# Mutating a minibinder against Streptomyces ferrous iron transport protein A

Target sequence: MTADEQQLCAVRVRARDLVLVRGLWCEVTSLRLDRYPTGGAVVVLGFTAGRPLRVPAHRLVRVVRR

Starting binder sequence: GPSKADRRRARKIKRRINKGEDKLIPLVRRLNRVARIGAASSSRGVKRAARRAIRKIHAQIDRTGNKVVRLYRQLDRVPPGAAEEMTRDSD

This is the structural model for those sequences.
Amino acid sequence: MTADEQQLCAVRVRARDLVLVRGLWCEVTSLRLDRYPTGGAVVVLGFTAGRPLRVPAHRLVRVVRR
Amino acid sequence: GPSKADRRRARKIKRRINKGEDKLIPLVRRLNRVARIGAASSSRGVKRAARRAIRKIHAQIDRTGNKVVRLYRQLDRVPPGAAEEMTRDSD
Repeated sequence: MTADEQQLCAVRVRARDLVLVRGLWCEVTSLRLDRYPTGGAVVVLGFTAGRPLRVPAHRLVRVVRR
Repeated sequence: GPSKADRRRARKIKRRINKGEDKLIPLVRRLNRVARIGAASSSRGVKRAARRAIRKIHAQIDRTGNKVVRLYRQLDRVPPGAAEEMTRDSD
């Protein structure tokens, strides 16, 4: 069975999505949006396991939504 | 180096990006607040209302996020260096 994979900007990621991080599909437990003093918005994705991912809010990420 | 016109176009696009990102911040904060309320409540009615609100907030985040992505693509089409902040335009 092939999971429905899509590319979404990071701010569109939702809790319980799987996000591809360095070759591993990681389940998202939280999403937070920060702003750097230099301007850009950054999404911080928390996962069931592993370190949080900080990624520009507009960056496309590979997502499997169940 | 980038022309004066290119710098003006880049600043305009950057202002639009900033406005879009400013809209996303309260949306994500509200999403997290509603999710906490739903998770903490033992009321089935409160949980249903939270799920409905979350769906609406996600739709708003999706629309605004897509607009911001399009603006970043527009900014990338401006000649290199024009997007750099060489002079803070406060007015």

The target is ferrous iron transport protein A from Streptomyces, and the 91-residue binder meets it with two helices. Helix 1 lies along the target strand from Leu31 to Arg35, also reaching Ala41 and Val11. Helix 2 faces the target's Cys9, Val11, Arg12, Arg14 and His58. Every structure and binding effect here is a computational prediction, not a measurement.

Each candidate is made from the running best and compared with it.

## Asp22Asn

Asp22Asn is predicted to strengthen binding. Asp22, on binder helix 1, forms a salt bridge with target Arg35, and the neutral amide of Asn keeps that partner through a hydrogen bond. Binder Val28 also gains contact with target Arg32. A polar link therefore seems sufficient here, without a negative charge. This candidate becomes the running best.

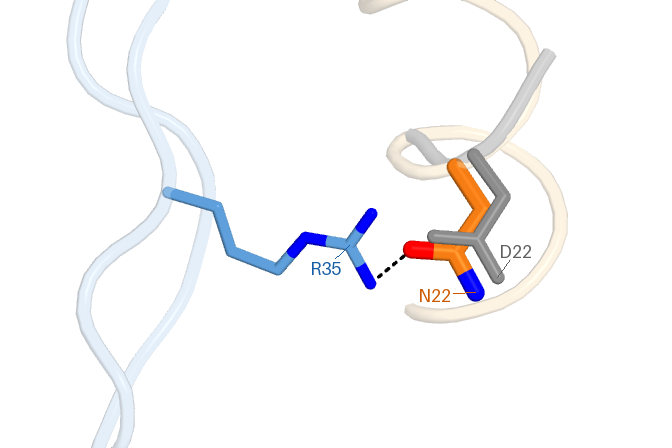
Asp22Asn beside target Arg35, with the old side chain gray, the new one orange and target residues blue. These views use one predicted model apiece and draw its polar contacts as dashes; the discussion ignores those that don't recur across predictions.

## His58Gln

With His58Gln, the modelled interface deteriorates sharply. The binder's His58, on helix 2, rests against target Arg14, whereas the Gln candidate has no reliable docked position. Histidine's flat ring may give the arginine a surface that a flexible amide cannot supply.

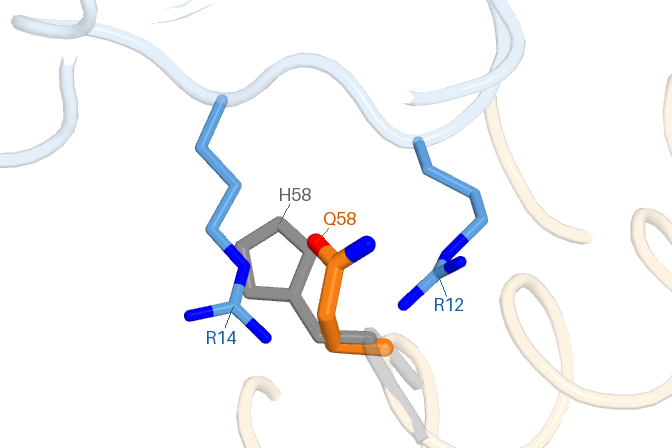
His58Gln with target Arg12 and Arg14.

## Arg73Val

Arg73Val scores far below the running best. Arg73, on binder helix 2, only grazes target Leu60, yet with Val the binder cannot be placed with confidence. Valine's β-branching is unfavorable in helices, but the slight original contact does not explain so large a loss.

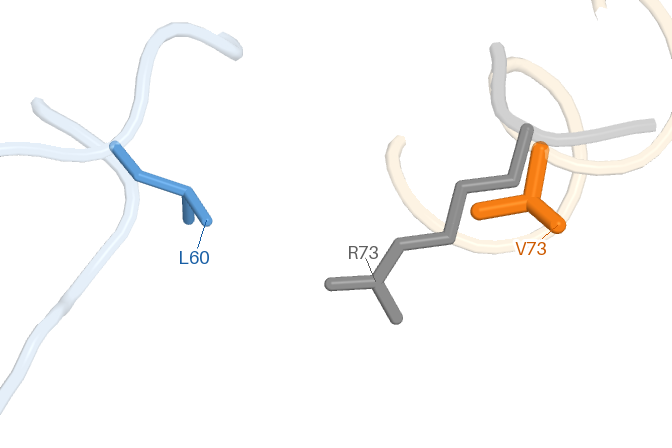
Arg73Val overlaid on the running best's pose, near target Leu60.

## Ala35Asp

The Ala35Asp candidate is a much poorer predicted binder. Neither side chain at this helix 1 position makes a lasting contact with the target, so the cause is unclear. One possibility is that Asp, a much weaker helix former than Ala, unsettles the binder itself.

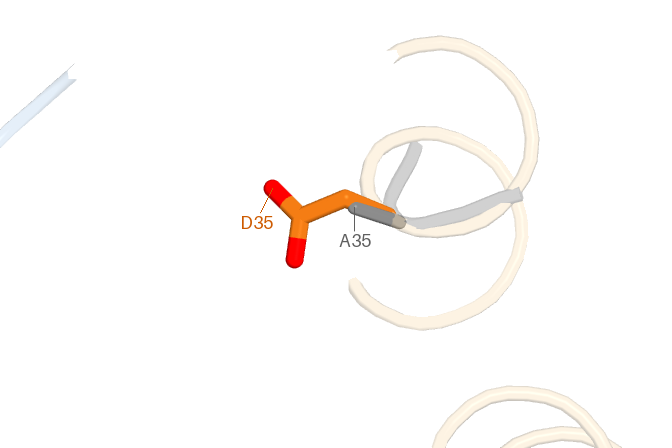
Ala35Asp, with no target residue close enough to be drawn.

## Val69Met

Val69Met underperforms heavily in silico. Val69, on binder helix 2, nestles against the target's Cys9 and His58, and the Met version yields no dependable binding arrangement. Both residues are hydrophobic, which suggests that this spot needs a compact shape and cannot accommodate the longer chain.

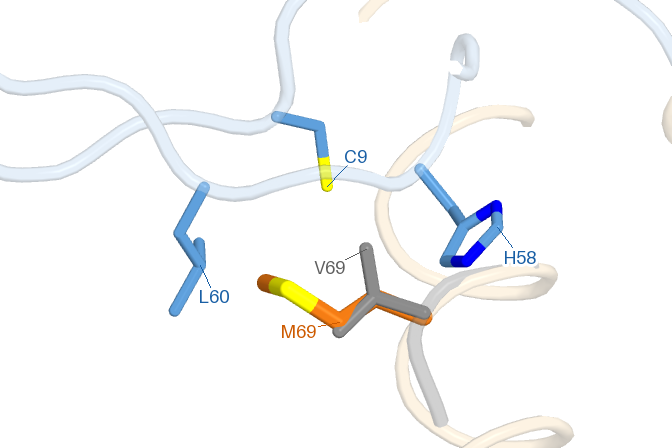
Val69Met with target Cys9, His58 and Leu60.

## Leu24Ser

Leu24Ser is predicted to weaken binding greatly. Leu24, on binder helix 1, makes a hydrophobic contact with target Val11, and with Ser the placement of the binder becomes uncertain. A small polar side chain probably leaves that nonpolar surface uncovered.

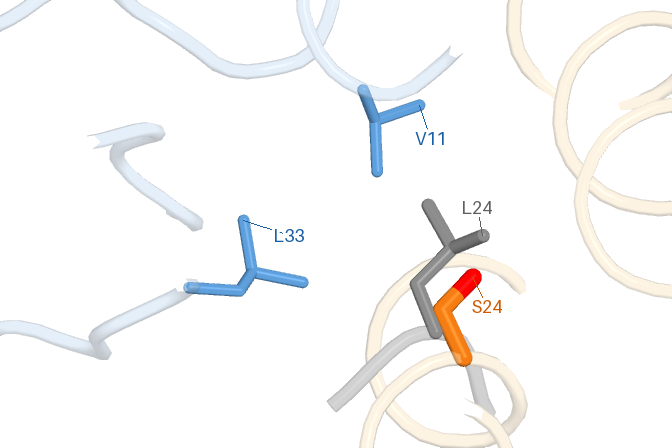
Leu24Ser overlaid on the running best's pose, near target Val11 and Leu33.

## Arg73Lys

Arg73Lys scores well below the running best, a large drop. The faint touch of binder Arg73 on target Leu60 disappears, and Lys finds no steady partner. Keeping the positive charge is evidently not enough, though the contacts again offer little explanation.

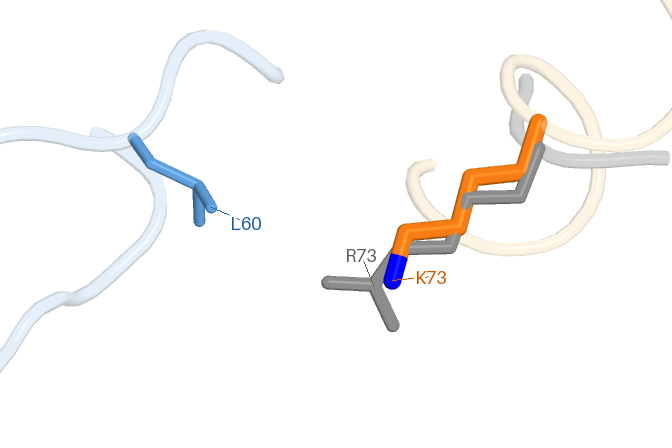
Arg73Lys near target Leu60.

## Asn22Tyr

The modelled interface deteriorates badly with Asn22Tyr. Binder Asn22 hydrogen-bonds to target Arg35, while Tyr only leans against it. Both Asp and Asn make a polar link here and fare better, so a short hydrogen-bond acceptor seems to suit this position more than a bulky ring.

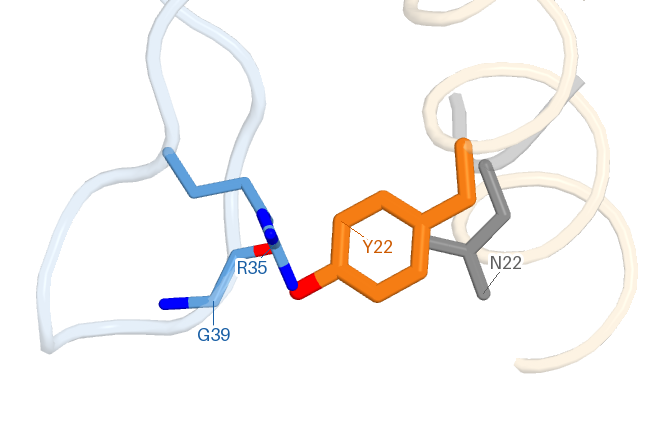
Asn22Tyr with target Arg35 and Gly39.

## Ile25Phe

Ile25Phe outperforms the running best in silico. Ile25, on binder helix 1, touches target Leu33 and Arg35. Phe keeps both and extends to Asp34 and Ala41, so its broad ring appears to cover the strand surface more fully. The contact between binder Val28 and target Arg32 is lost, but the balance is favorable. The running best now carries Asp22Asn + Ile25Phe.

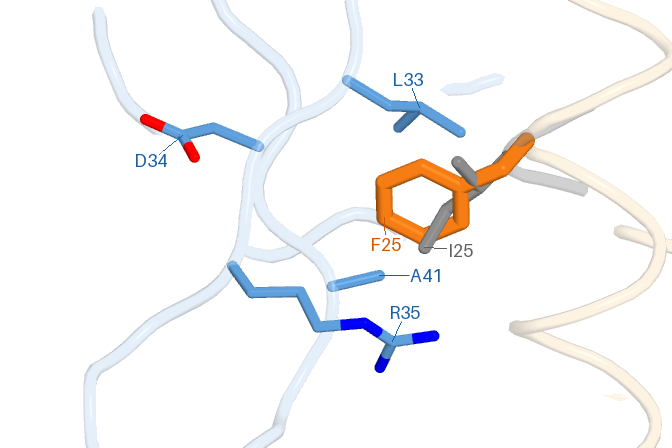
Ile25Phe with target Leu33, Asp34, Arg35 and Ala41.

## Ala35Met

Ala35Met leaves predicted binding about the same. Binder Ala35 has no regular target partner, and Met just brushes target Ala15. There seems to be room for a longer side chain but little to gain from it. Met favors helices, so its tolerance fits the idea that Asp disturbs this one. Ala stays.

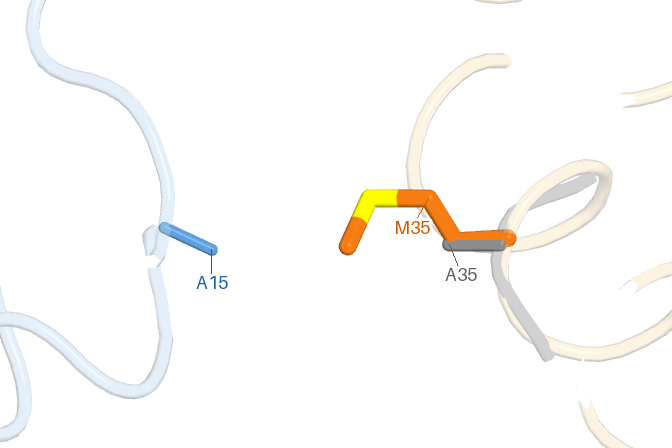
Ala35Met near target Ala15.

## His58Thr

His58Thr gives a far poorer predicted binder. Thr still touches target Arg14, as the binder's His58 does, so merely keeping the contact is insufficient. Taken with the Gln result, this suggests that the shape or chemistry of the imidazole ring matters.

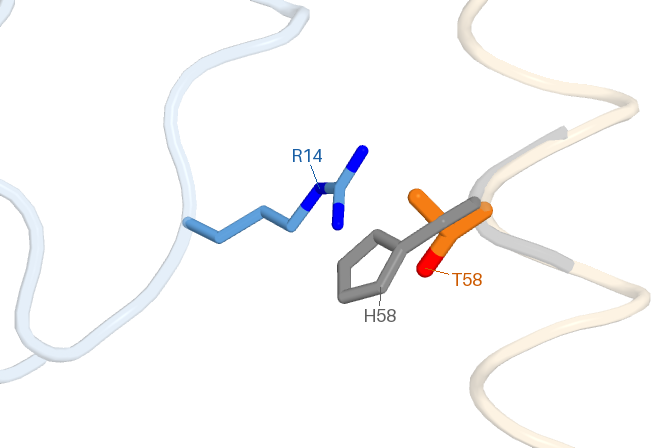
His58Thr beside target Arg14.

## Arg73Met

Arg73Met scores about level with the running best. Met gives up binder Arg73's marginal contact with target Leu60, so neither that contact nor the charge looks essential in this design. Why Lys and Val do so much worse remains unexplained, although both are tested without Phe25. Arg is retained.

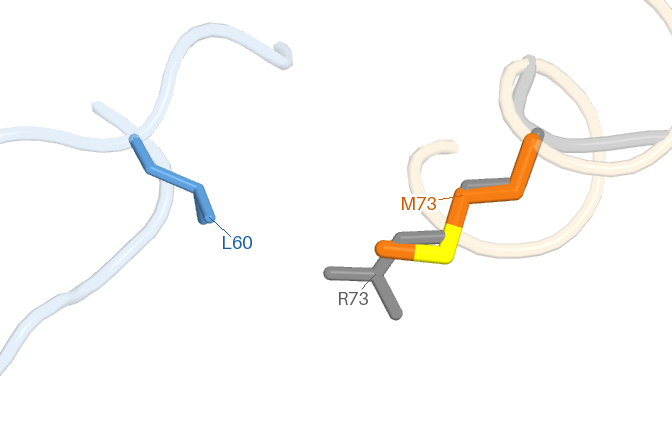
Arg73Met near target Leu60.

## Tyr72His

The modelled interface is essentially unchanged by Tyr72His. On binder helix 2, either ring lies against the target's His58. A smaller aromatic side chain apparently does the same job, but with no advantage to it, Tyr stays.

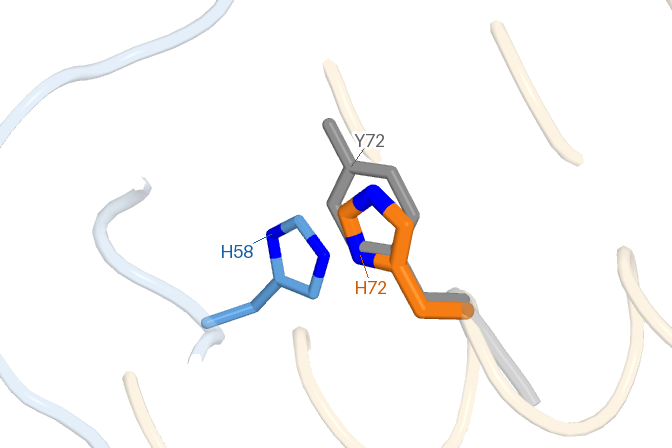
Tyr72His beside the target's His58.

## Asp62Glu

Asp62Glu is predicted to weaken binding. Asp62, on binder helix 2, forms salt bridges with both target Arg12 and Arg14. Glu keeps the bridge and side-chain contact with Arg12 but loses Arg14. The charge is identical, so the extra methylene probably moves the carboxylate out of position to serve both arginines.

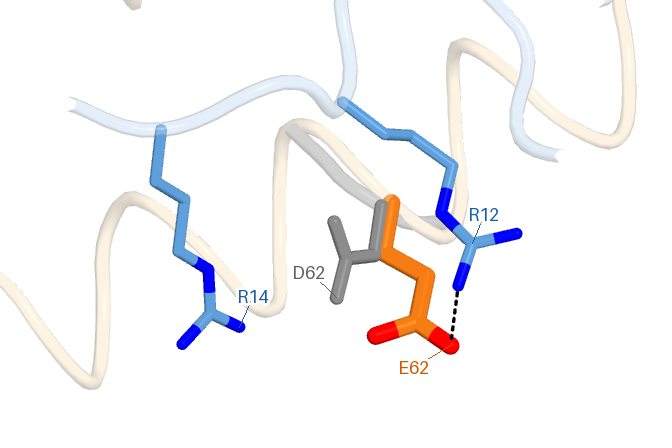
Asp62Glu with target Arg12 and Arg14.

## Phe25Gln

Phe25Gln underperforms by a wide margin in silico. Of the target patch under binder Phe25, Gln keeps only Leu33 and loses Asp34, Arg35 and Ala41. A narrow polar side chain seems a poor substitute for the ring's broad nonpolar face.

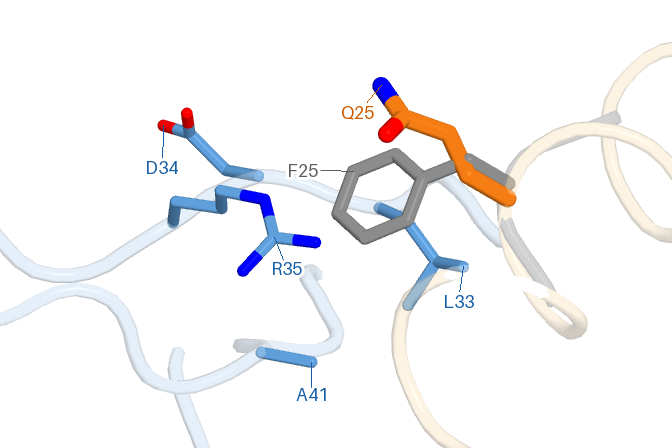
Phe25Gln with target Leu33, Asp34, Arg35 and Ala41.

## Glu21Val

Glu21Val scores below the running best. In the starting design, Glu21 on binder helix 1 forms a salt bridge with target Arg35, but by now it hydrogen-bonds to the backbone of target Ala41 and sits against that residue. Val preserves the packing but has no side-chain group for the hydrogen bond, which is the likely cost.

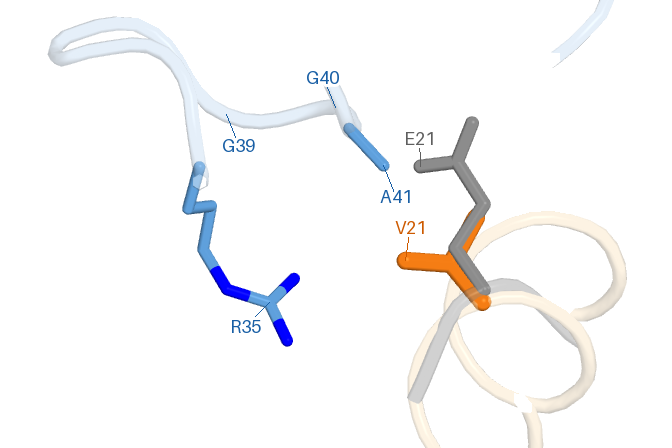
Glu21Val with target Arg35, Gly39, Gly40 and Ala41.

## Phe25Leu

Phe25Leu is predicted to weaken binding substantially. Like Gln, Leu reaches only target Leu33. Binder Asn18 gains a hydrogen bond and binder Glu21 a salt bridge, both to target Arg35, but these do not compensate. Since Ile and Leu both trail Phe, hydrophobicity alone seems insufficient, and the ring's size and shape probably matter.

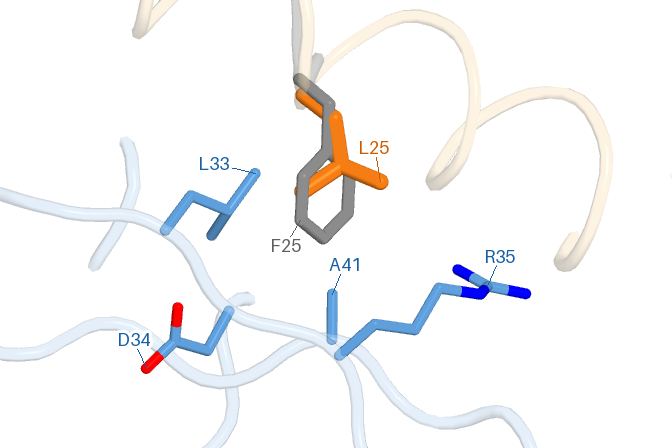
Phe25Leu with target Leu33, Asp34, Arg35 and Ala41.

## The resulting design

The overall best is Asp22Asn + Ile25Phe. It scores far above the starting design, and its interface is predicted with confidence.

Final binder sequence: GPSKADRRRARKIKRRINKGENKLFPLVRRLNRVARIGAASSSRGVKRAARRAIRKIHAQIDRTGNKVVRLYRQLDRVPPGAAEEMTRDSD

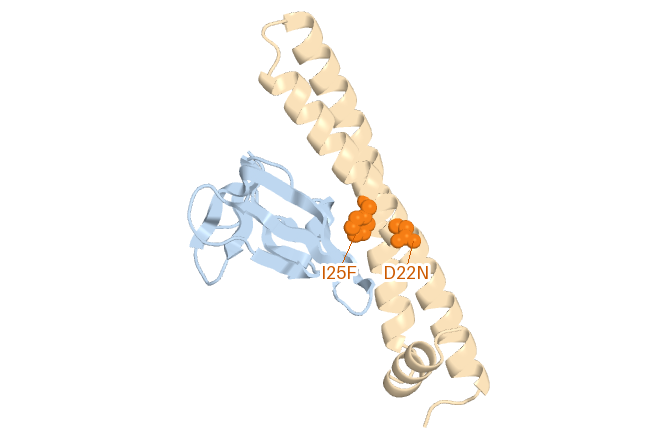
The final complex, with the target pale blue, the binder pale orange and the side chains that differ from the start as orange spheres.

## What this target wants from a binder

On binder helix 1, the predictions favor an aromatic ring at position 25 spanning target Leu33, Asp34, Arg35 and Ala41. Beside it they favor Asn22 as a short, neutral partner for target Arg35, Glu21 reaching the target's Ala41 backbone, and hydrophobic Leu24 over target Val11. Binder Val28 and Asn32 also engage the strand, though neither is varied.

On helix 2, they favor His58 against target Arg14, the short carboxylate of Asp62 serving both Arg12 and Arg14, and compact Val69 against target Cys9 and His58. Either Tyr or His suits binder position 72. Binder Ile61 and Asn66 meet target Val11 and Arg12, respectively, and are untested.

The predictions argue against lengthening binder residues 62 or 69, removing the rings at 25 or 58, and placing Val at 21, Tyr at 22 or Ser at 24. Peripheral positions need care too: Met is tolerated at binder positions 35 and 73, but Asp at 35 and Val or Lys at 73 bring large predicted losses.